The starting design is a 90-residue minibinder that lays its first two helices against the glycine cleavage system H protein from the FCB group. All structures here are predicted, and every statement about binding is computed from them rather than measured.

Target sequence: MSSIPENVRYTETHEWVRKDGDRYLVGLTDHAQHEMGEIVMAELPEVGAEATKGDAMGGLEAVKTAEDFFSPLDGEVVAVNEELEANPSLINEEPFEGGWLFAVKASDDSQYDGLLTAEEYKIHIGE

Starting design: SYRYRFEKALRRLLRLIVWIVKNRHAGRLTDEEIAGILFRFLEKTPDDILDDLIYETAKFLRDRGEYGVLKIFLEVAAAAIAEKARRRHQ

Computed backbone of the complex, before any changes:
Amino acid sequence: MSSIPENVRYTETHEWVRKDGDRYLVGLTDHAQHEMGEIVMAELPEVGAEATKGDAMGGLEAVKTAEDFFSPLDGEVVAVNEELEANPSLINEEPFEGGWLFAVKASDDSQYDGLLTAEEYKIHIGE
Amino acid sequence: SYRYRFEKALRRLLRLIVWIVKNRHAGRLTDEEIAGILFRFLEKTPDDILDDLIYETAKFLRDRGEYGVLKIFLEVAAAAIAEKARRRHQ
């Protein structure tokens, strides 16, 4: 069973989103990291980059597969997780904590309210 | 700029190479898995920095005596170059 915290929102493409002051942290769900297996490299966006809801922001490489990850919100990238260059397995080990990917300062906070709740995400992944 | 993109790509590839070498020595990666990881990386690498990137990475592996991974890397690099050339003619 995947860990699906209720204190975050989710996308259909397996990102979680947590409000963090005046910004939102974005990461890969526990479900998605289990499906990918060990993450060996992350390609993160540049700080200052424009985020458009639904657009690819970067990619994750695992042993047997690679997947893009997408922005859940419109806005601007204000931080990226610099620890992932040396320790990409944080995405596997601490998907909701040390394994975060990037932070977005949203141009439209109401987009957050439209994201999936934990219950809706459980239905989405069939759990 | 060429230099910024090259240095960033090289740093990322060399970190990946170090991880690959460690896990190959530990028996946690097959040579097929190594080839897949490296091919995906090189396929996404911009064409204009690819030759220099391959040269520096091969040098890194040779200088450290990692000849098994070096052989795989060079085979994959040749395949990636060929695939990129094939796409340009489509």

On the binder's first helix, Y4 and K8 meet target E46 through a hydrogen bond and a salt bridge, while R11 and R15 pair with target E85. Binder R12 lies against target M41 and E43 and hydrogen-bonds to the backbone of A42, and binder W19 rests on target V40.

L29, in a binder loop, joins E33 and I37 of the second helix around target V63. Binder R40 forms a salt bridge with target E61, hydrogen-bonds to the backbone of A62 and V63, and leans on T65. Binder F41 touches target M41, and binder K44 also pairs with target E61.

## Design 1: R15→Y + L29→V

With R15→Y + L29→V, the binder is predicted to bind more tightly than the starting design. Y15 gives up the salt bridge to target E85 but lies against both E85 and A86, while the shorter V29 only grazes target V63. Binder W19 gains a hydrogen bond to target E38 and contact with V63, and binder R12 exchanges its contacts with target M41 and A42 for a salt bridge to E43. This design alone cannot divide the credit, and both swaps enter the running best.

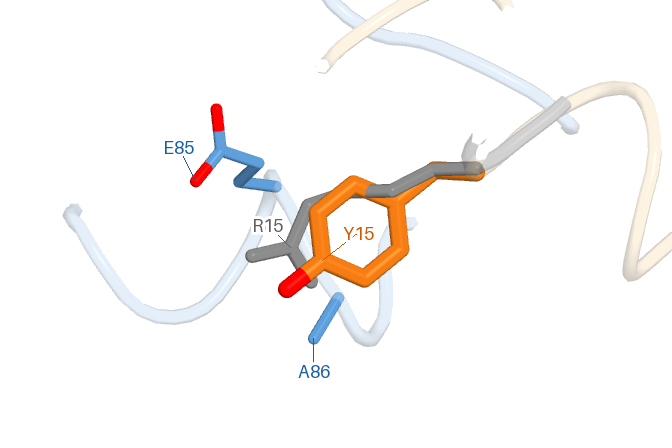
R15→Y beside target E85 and A86, with the old side chain in gray, the new one in orange and target residues in blue. Here and below, any dashes link polar atoms that lie close in one sampled model; the text counts only contacts that most of the models share.

## Design 2: K8→R + R12→Y

The pair K8→R + R12→Y is predicted to bind far more weakly than the running best. Before the swaps, these first-helix residues form salt bridges with target E46 and E43, respectively. The variant cannot be placed reliably on the target, so its contacts are unknown. Lost charge or added bulk at position 12 may matter, as may the altered shape at position 8. Neither swap is kept.

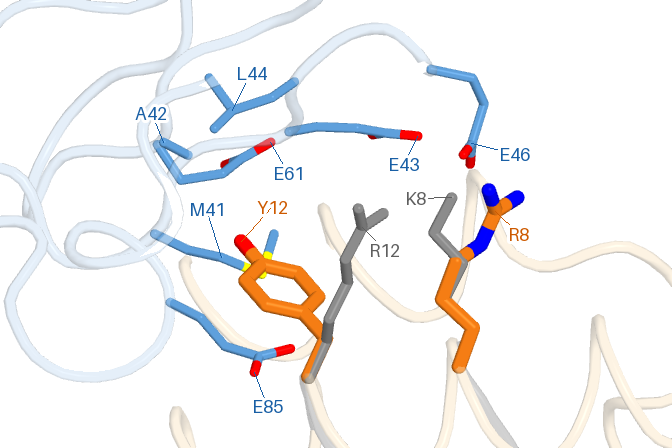
K8→R + R12→Y laid onto the earlier pose, near target M41, E43 and E46.

## Design 3: R40→Q

R40→Q, in the second helix, gives a design predicted to bind much more weakly. Arginine here pairs with target E61 while donating hydrogen bonds to the backbone of A62 and V63. Glutamine is shorter and neutral, so it probably cannot do both jobs. No dependable binding arrangement emerges, and R40 stays.

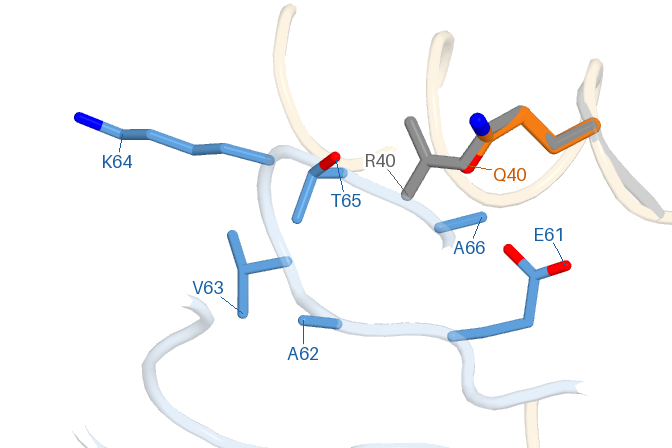
R40→Q superimposed on the earlier pose, with target residues E61 to A66.

## Design 4: R40→T

With R40→T, the binder is again predicted to bind far more weakly, and its position on the target is uncertain. Threonine offers a hydroxyl group, but on an uncharged side chain that is probably too short to reach target E61 or the backbone beside it. The swap is discarded.

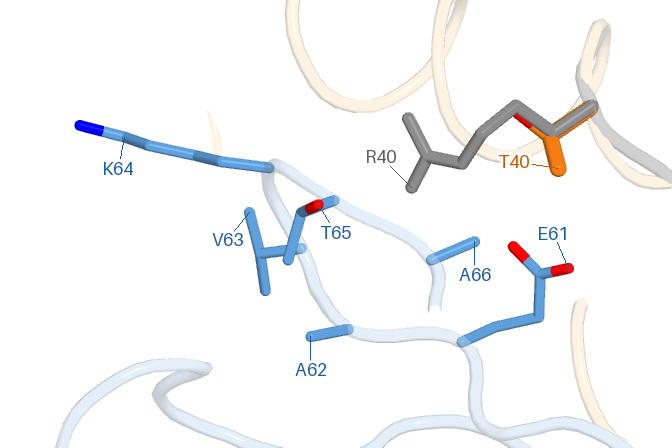
R40→T placed on the earlier pose, facing target E61, A62, V63 and T65.

## Design 5: W19→I + R40→T

The design carrying W19→I + R40→T is predicted to bind much more weakly, with no trustworthy model of the complex. Along with the arginine, it removes the first-helix tryptophan that hydrogen-bonds to target E38 and covers E38, V40 and V63. Since R40→T causes a large loss by itself, the effect of isoleucine at position 19 remains unknown. The running best is unchanged.

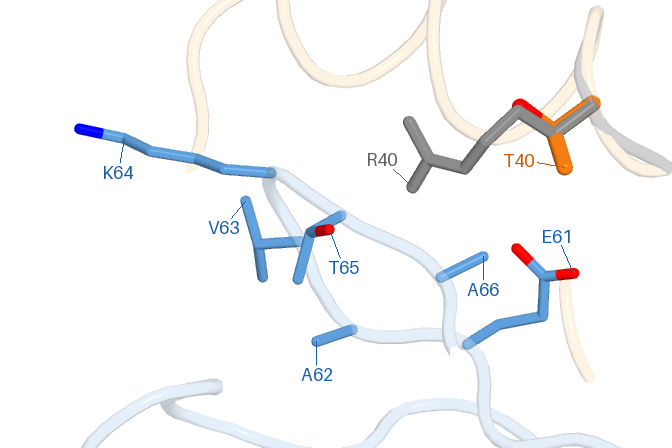
The R40→T swap of this design, overlaid on the earlier pose near target E61 to A66.

## Design 6: R12→L

After R12→L, the binder is predicted to bind more tightly. The salt bridge from position 12 to target E43 gives way to contact between leucine and target M41, and binder Y4 now also rests against target E46. Methionine is nonpolar, so covering it with leucine plausibly yields more than an ion pair that must compete with water. L12 joins Y15 and V29 in the running best.

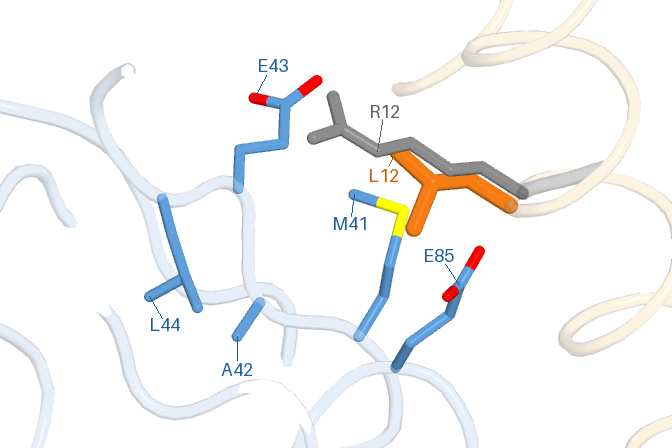
R12→L among target M41, A42, E43 and E85.

## Design 7: R40→Q

R40→Q, now made alongside L12, is predicted to bind far more weakly than the running best. Arginine's links to target E61, A62, V63 and T65 have no identifiable replacement, because the variant lacks a well-defined placement. The leucine on the first helix evidently does not compensate, and the swap is dropped.

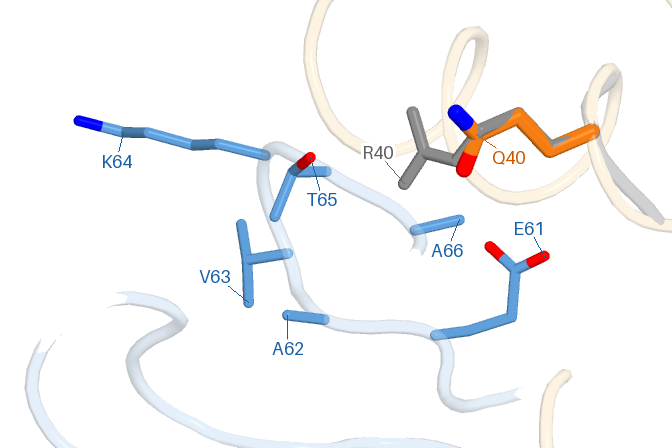
R40→Q mapped onto the earlier pose, next to target E61, A62, V63 and T65.

## Design 8: R40→Y

The swap R40→Y leaves the binder predicted to bind much more weakly, and the complex is unresolved. Tyrosine has more reach than threonine and can donate a hydrogen bond, but its rigid, neutral ring cannot form the salt bridge to target E61. Size alone therefore seems an unlikely explanation for the preference for arginine, which is retained.

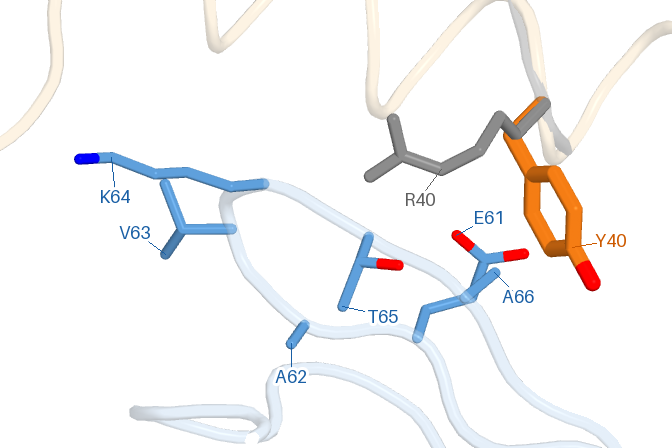
R40→Y set onto the earlier pose, alongside target E61 to A66.

## Design 9: R24→Y

With R24→Y, the design is predicted to bind about as tightly as the running best. Neither side chain makes lasting contact with the target from this first-helix position, which probably explains why such a marked chemical change matters so little. The swap is not carried forward.

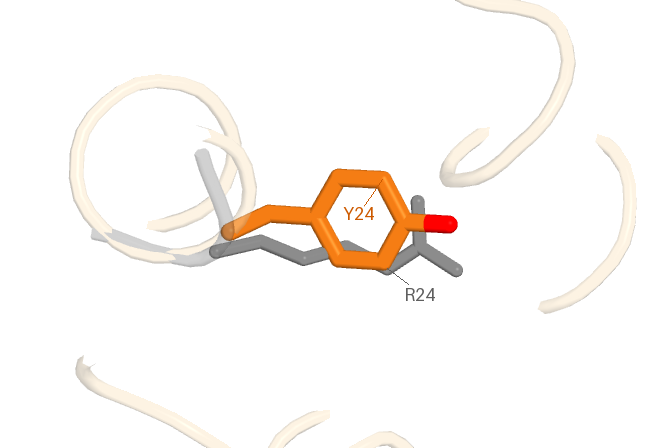
R24→Y, with no target residue near enough to be drawn.

## Design 10: F41→V

F41→V produces a design predicted to bind far more tightly. Phenylalanine on the binder's second helix touches target M41, whereas valine fits against both M41 and E61. Binder L12 also gains contact with target E85, and binder R40 adds a hydrogen bond to the backbone of target T65. That a smaller residue brings new contacts suggests that the ring holds the surfaces apart and valine lets them close. This design becomes the running best.

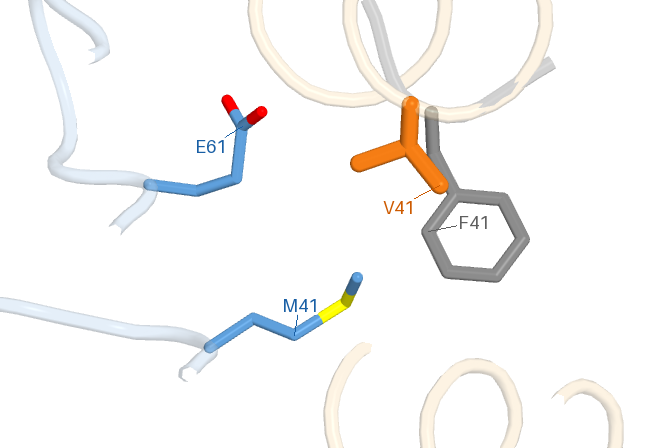
Binder F41→V against target M41 and E61.

## Design 11: I37→F

The I37→F design is predicted to bind much more weakly. Isoleucine sits against target V63, one helical turn from binder R40, while the variant has no credible docked position. A phenyl ring may crowd the target loop that R40 grips, although no new contacts are available to confirm this. I37 remains.

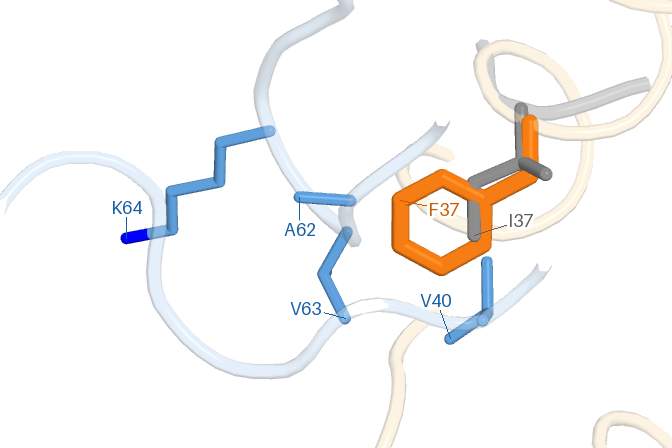
I37→F laid over the earlier pose, near target V40, A62, V63 and K64.

## Design 12: Y15→R

On making Y15→R, which restores the starting residue, the binder is predicted to bind more weakly. Tyrosine lies across target E85 and A86. Arginine still touches A86 and hydrogen-bonds to the backbone of E85, but does not recover its original salt bridge. This isolates a benefit from Y15, perhaps because a flat ring covers this helical patch better, and the tyrosine is kept.

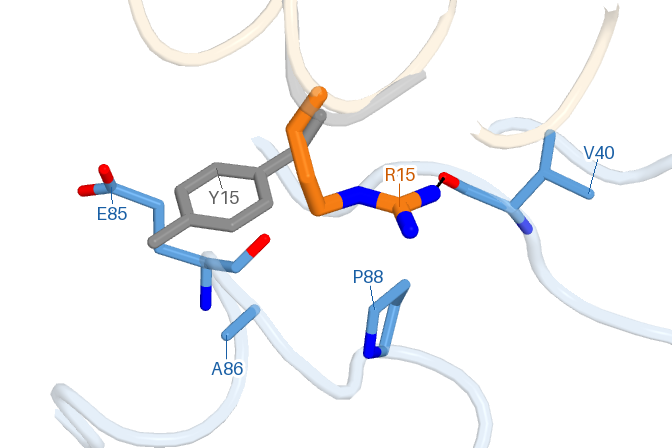
Y15→R with target V40, E85, A86 and P88.

## Design 13: R11→Y + V41→M

Together, R11→Y + V41→M give a design predicted to bind far more weakly. At binder position 11, a hydrogen bond replaces the salt bridge and close packing with target E85. The new methionine touches target M41 but loses valine's contact with E61. Binder L12 and L16 gain contact with target E43 and M41, respectively, while binder Y4, L12 and Y15 lose their packing against target E46, E85 and A86. Lost charge, added length or both could be responsible, and neither swap is adopted.

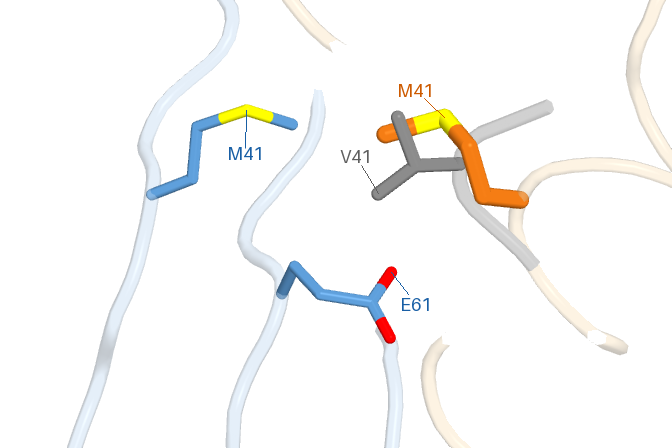
Binder V41→M beside target M41 and E61.

## Design 14: L12→M + V41→Q

With L12→M + V41→Q, the binder is predicted to bind much more weakly. M12 preserves leucine's contacts with target M41 and E85, whereas Q41 keeps target M41 but loses E61. Binder L16 gains contact with target M41, and binder R40 loses its hydrogen bond to the target's T65 backbone. The pattern points toward the longer, polar glutamine, though the swaps are not tested separately. Both are set aside.

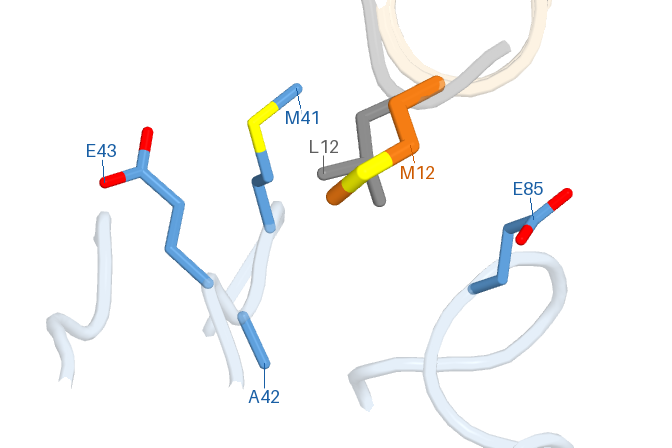
L12→M near target M41, A42, E43 and E85.

## Design 15: Y15→L

Y15→L yields a binder predicted to bind more weakly. Leucine maintains contact with target E85 but no longer reaches A86. Taken with the arginine result, this suggests that the broad tyrosine side chain suits the site better than either a positive charge or a smaller hydrophobic group. The running best keeps Y15.

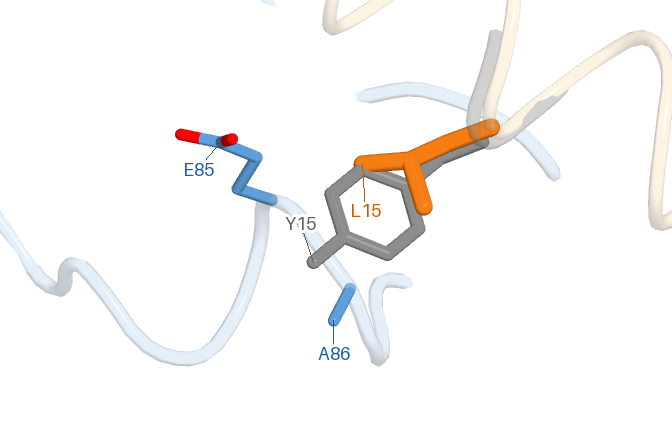
Y15→L next to target E85 and A86.

## Design 16: R40→F

The R40→F variant is predicted to bind far more weakly, and no reliable complex is obtained. Phenylalanine has neither the charge to pair with target E61 nor side-chain donors for the backbone of A62, V63 and T65. As with glutamine, threonine and tyrosine, the likely cause is the missing guanidinium group. Arginine stays.

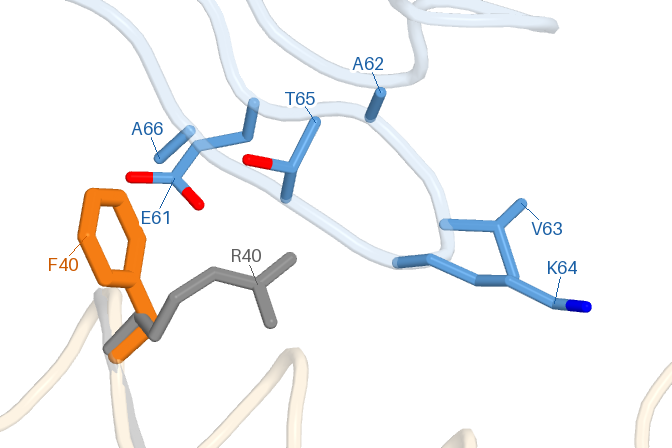
R40→F positioned on the earlier pose, with target E61 to A66.

## Design 17: K44→R

After K44→R, the design is predicted to bind with roughly unchanged strength. Lysine on the second helix forms a salt bridge with target E61, and arginine pairs with both E61 and E43. The contacts do not explain why the added pairing brings no clear gain. The running best retains K44.

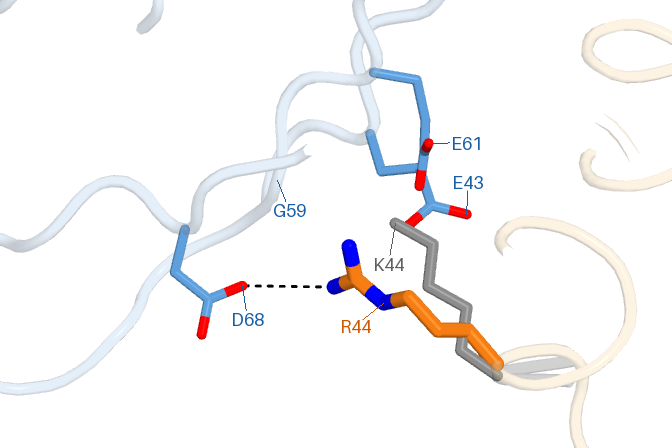
K44→R among target E43, G59, E61 and D68.

## The overall best and the target's preferences

Design 10 is the best overall, carrying R12→L + R15→Y + L29→V + F41→V. It is predicted to bind far more tightly than the starting design, and its interface is modelled with confidence.

Final design: SYRYRFEKALRLLLYLIVWIVKNRHAGRVTDEEIAGILFRVLEKTPDDILDDLIYETAKFLRDRGEYGVLKIFLEVAAAAIAEKARRRHQ

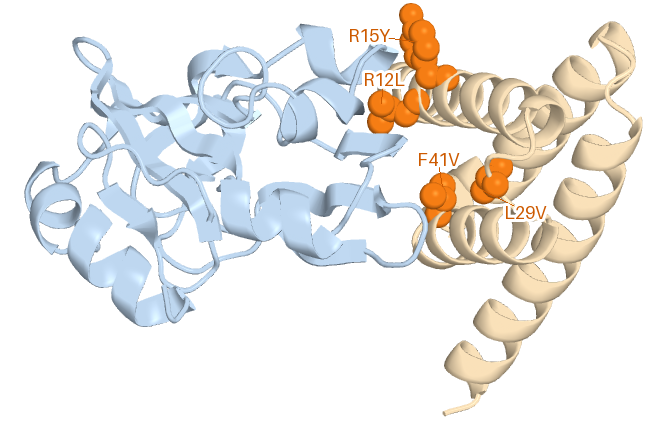
The whole final complex, with the target in pale blue, the binder in pale orange and side chains that differ from the start as orange spheres.

The predictions favor, most consistently, arginine at binder position 40, where it joins target E61 to the backbone of A62, V63 and T65. Around it they favor compact, branched hydrophobic residues: valine at 41 against target M41 and E61, and isoleucine at 37 against target V63. On the first helix they favor leucine at 12, over target M41 and E85, and tyrosine at 15, across target E85 and A86.

Polar and charged binder residues meet the surrounding target glutamates, with Y4 and K8 at E46, R11 at E85, and either lysine or arginine at 44 facing E61. Binder L16 and W19 cover target V40, W19 also reaches target E38 and V63, and binder E33 touches V63. Apart from position 44, none of these is changed alone, so their importance is inferred from contacts.

The swaps to avoid, on these predictions, are neutral replacements for R40, phenylalanine at 37 or 41, arginine at 12, and arginine or leucine at 15. Longer side chains at binder position 41 also look unfavorable, although that evidence comes only from paired swaps.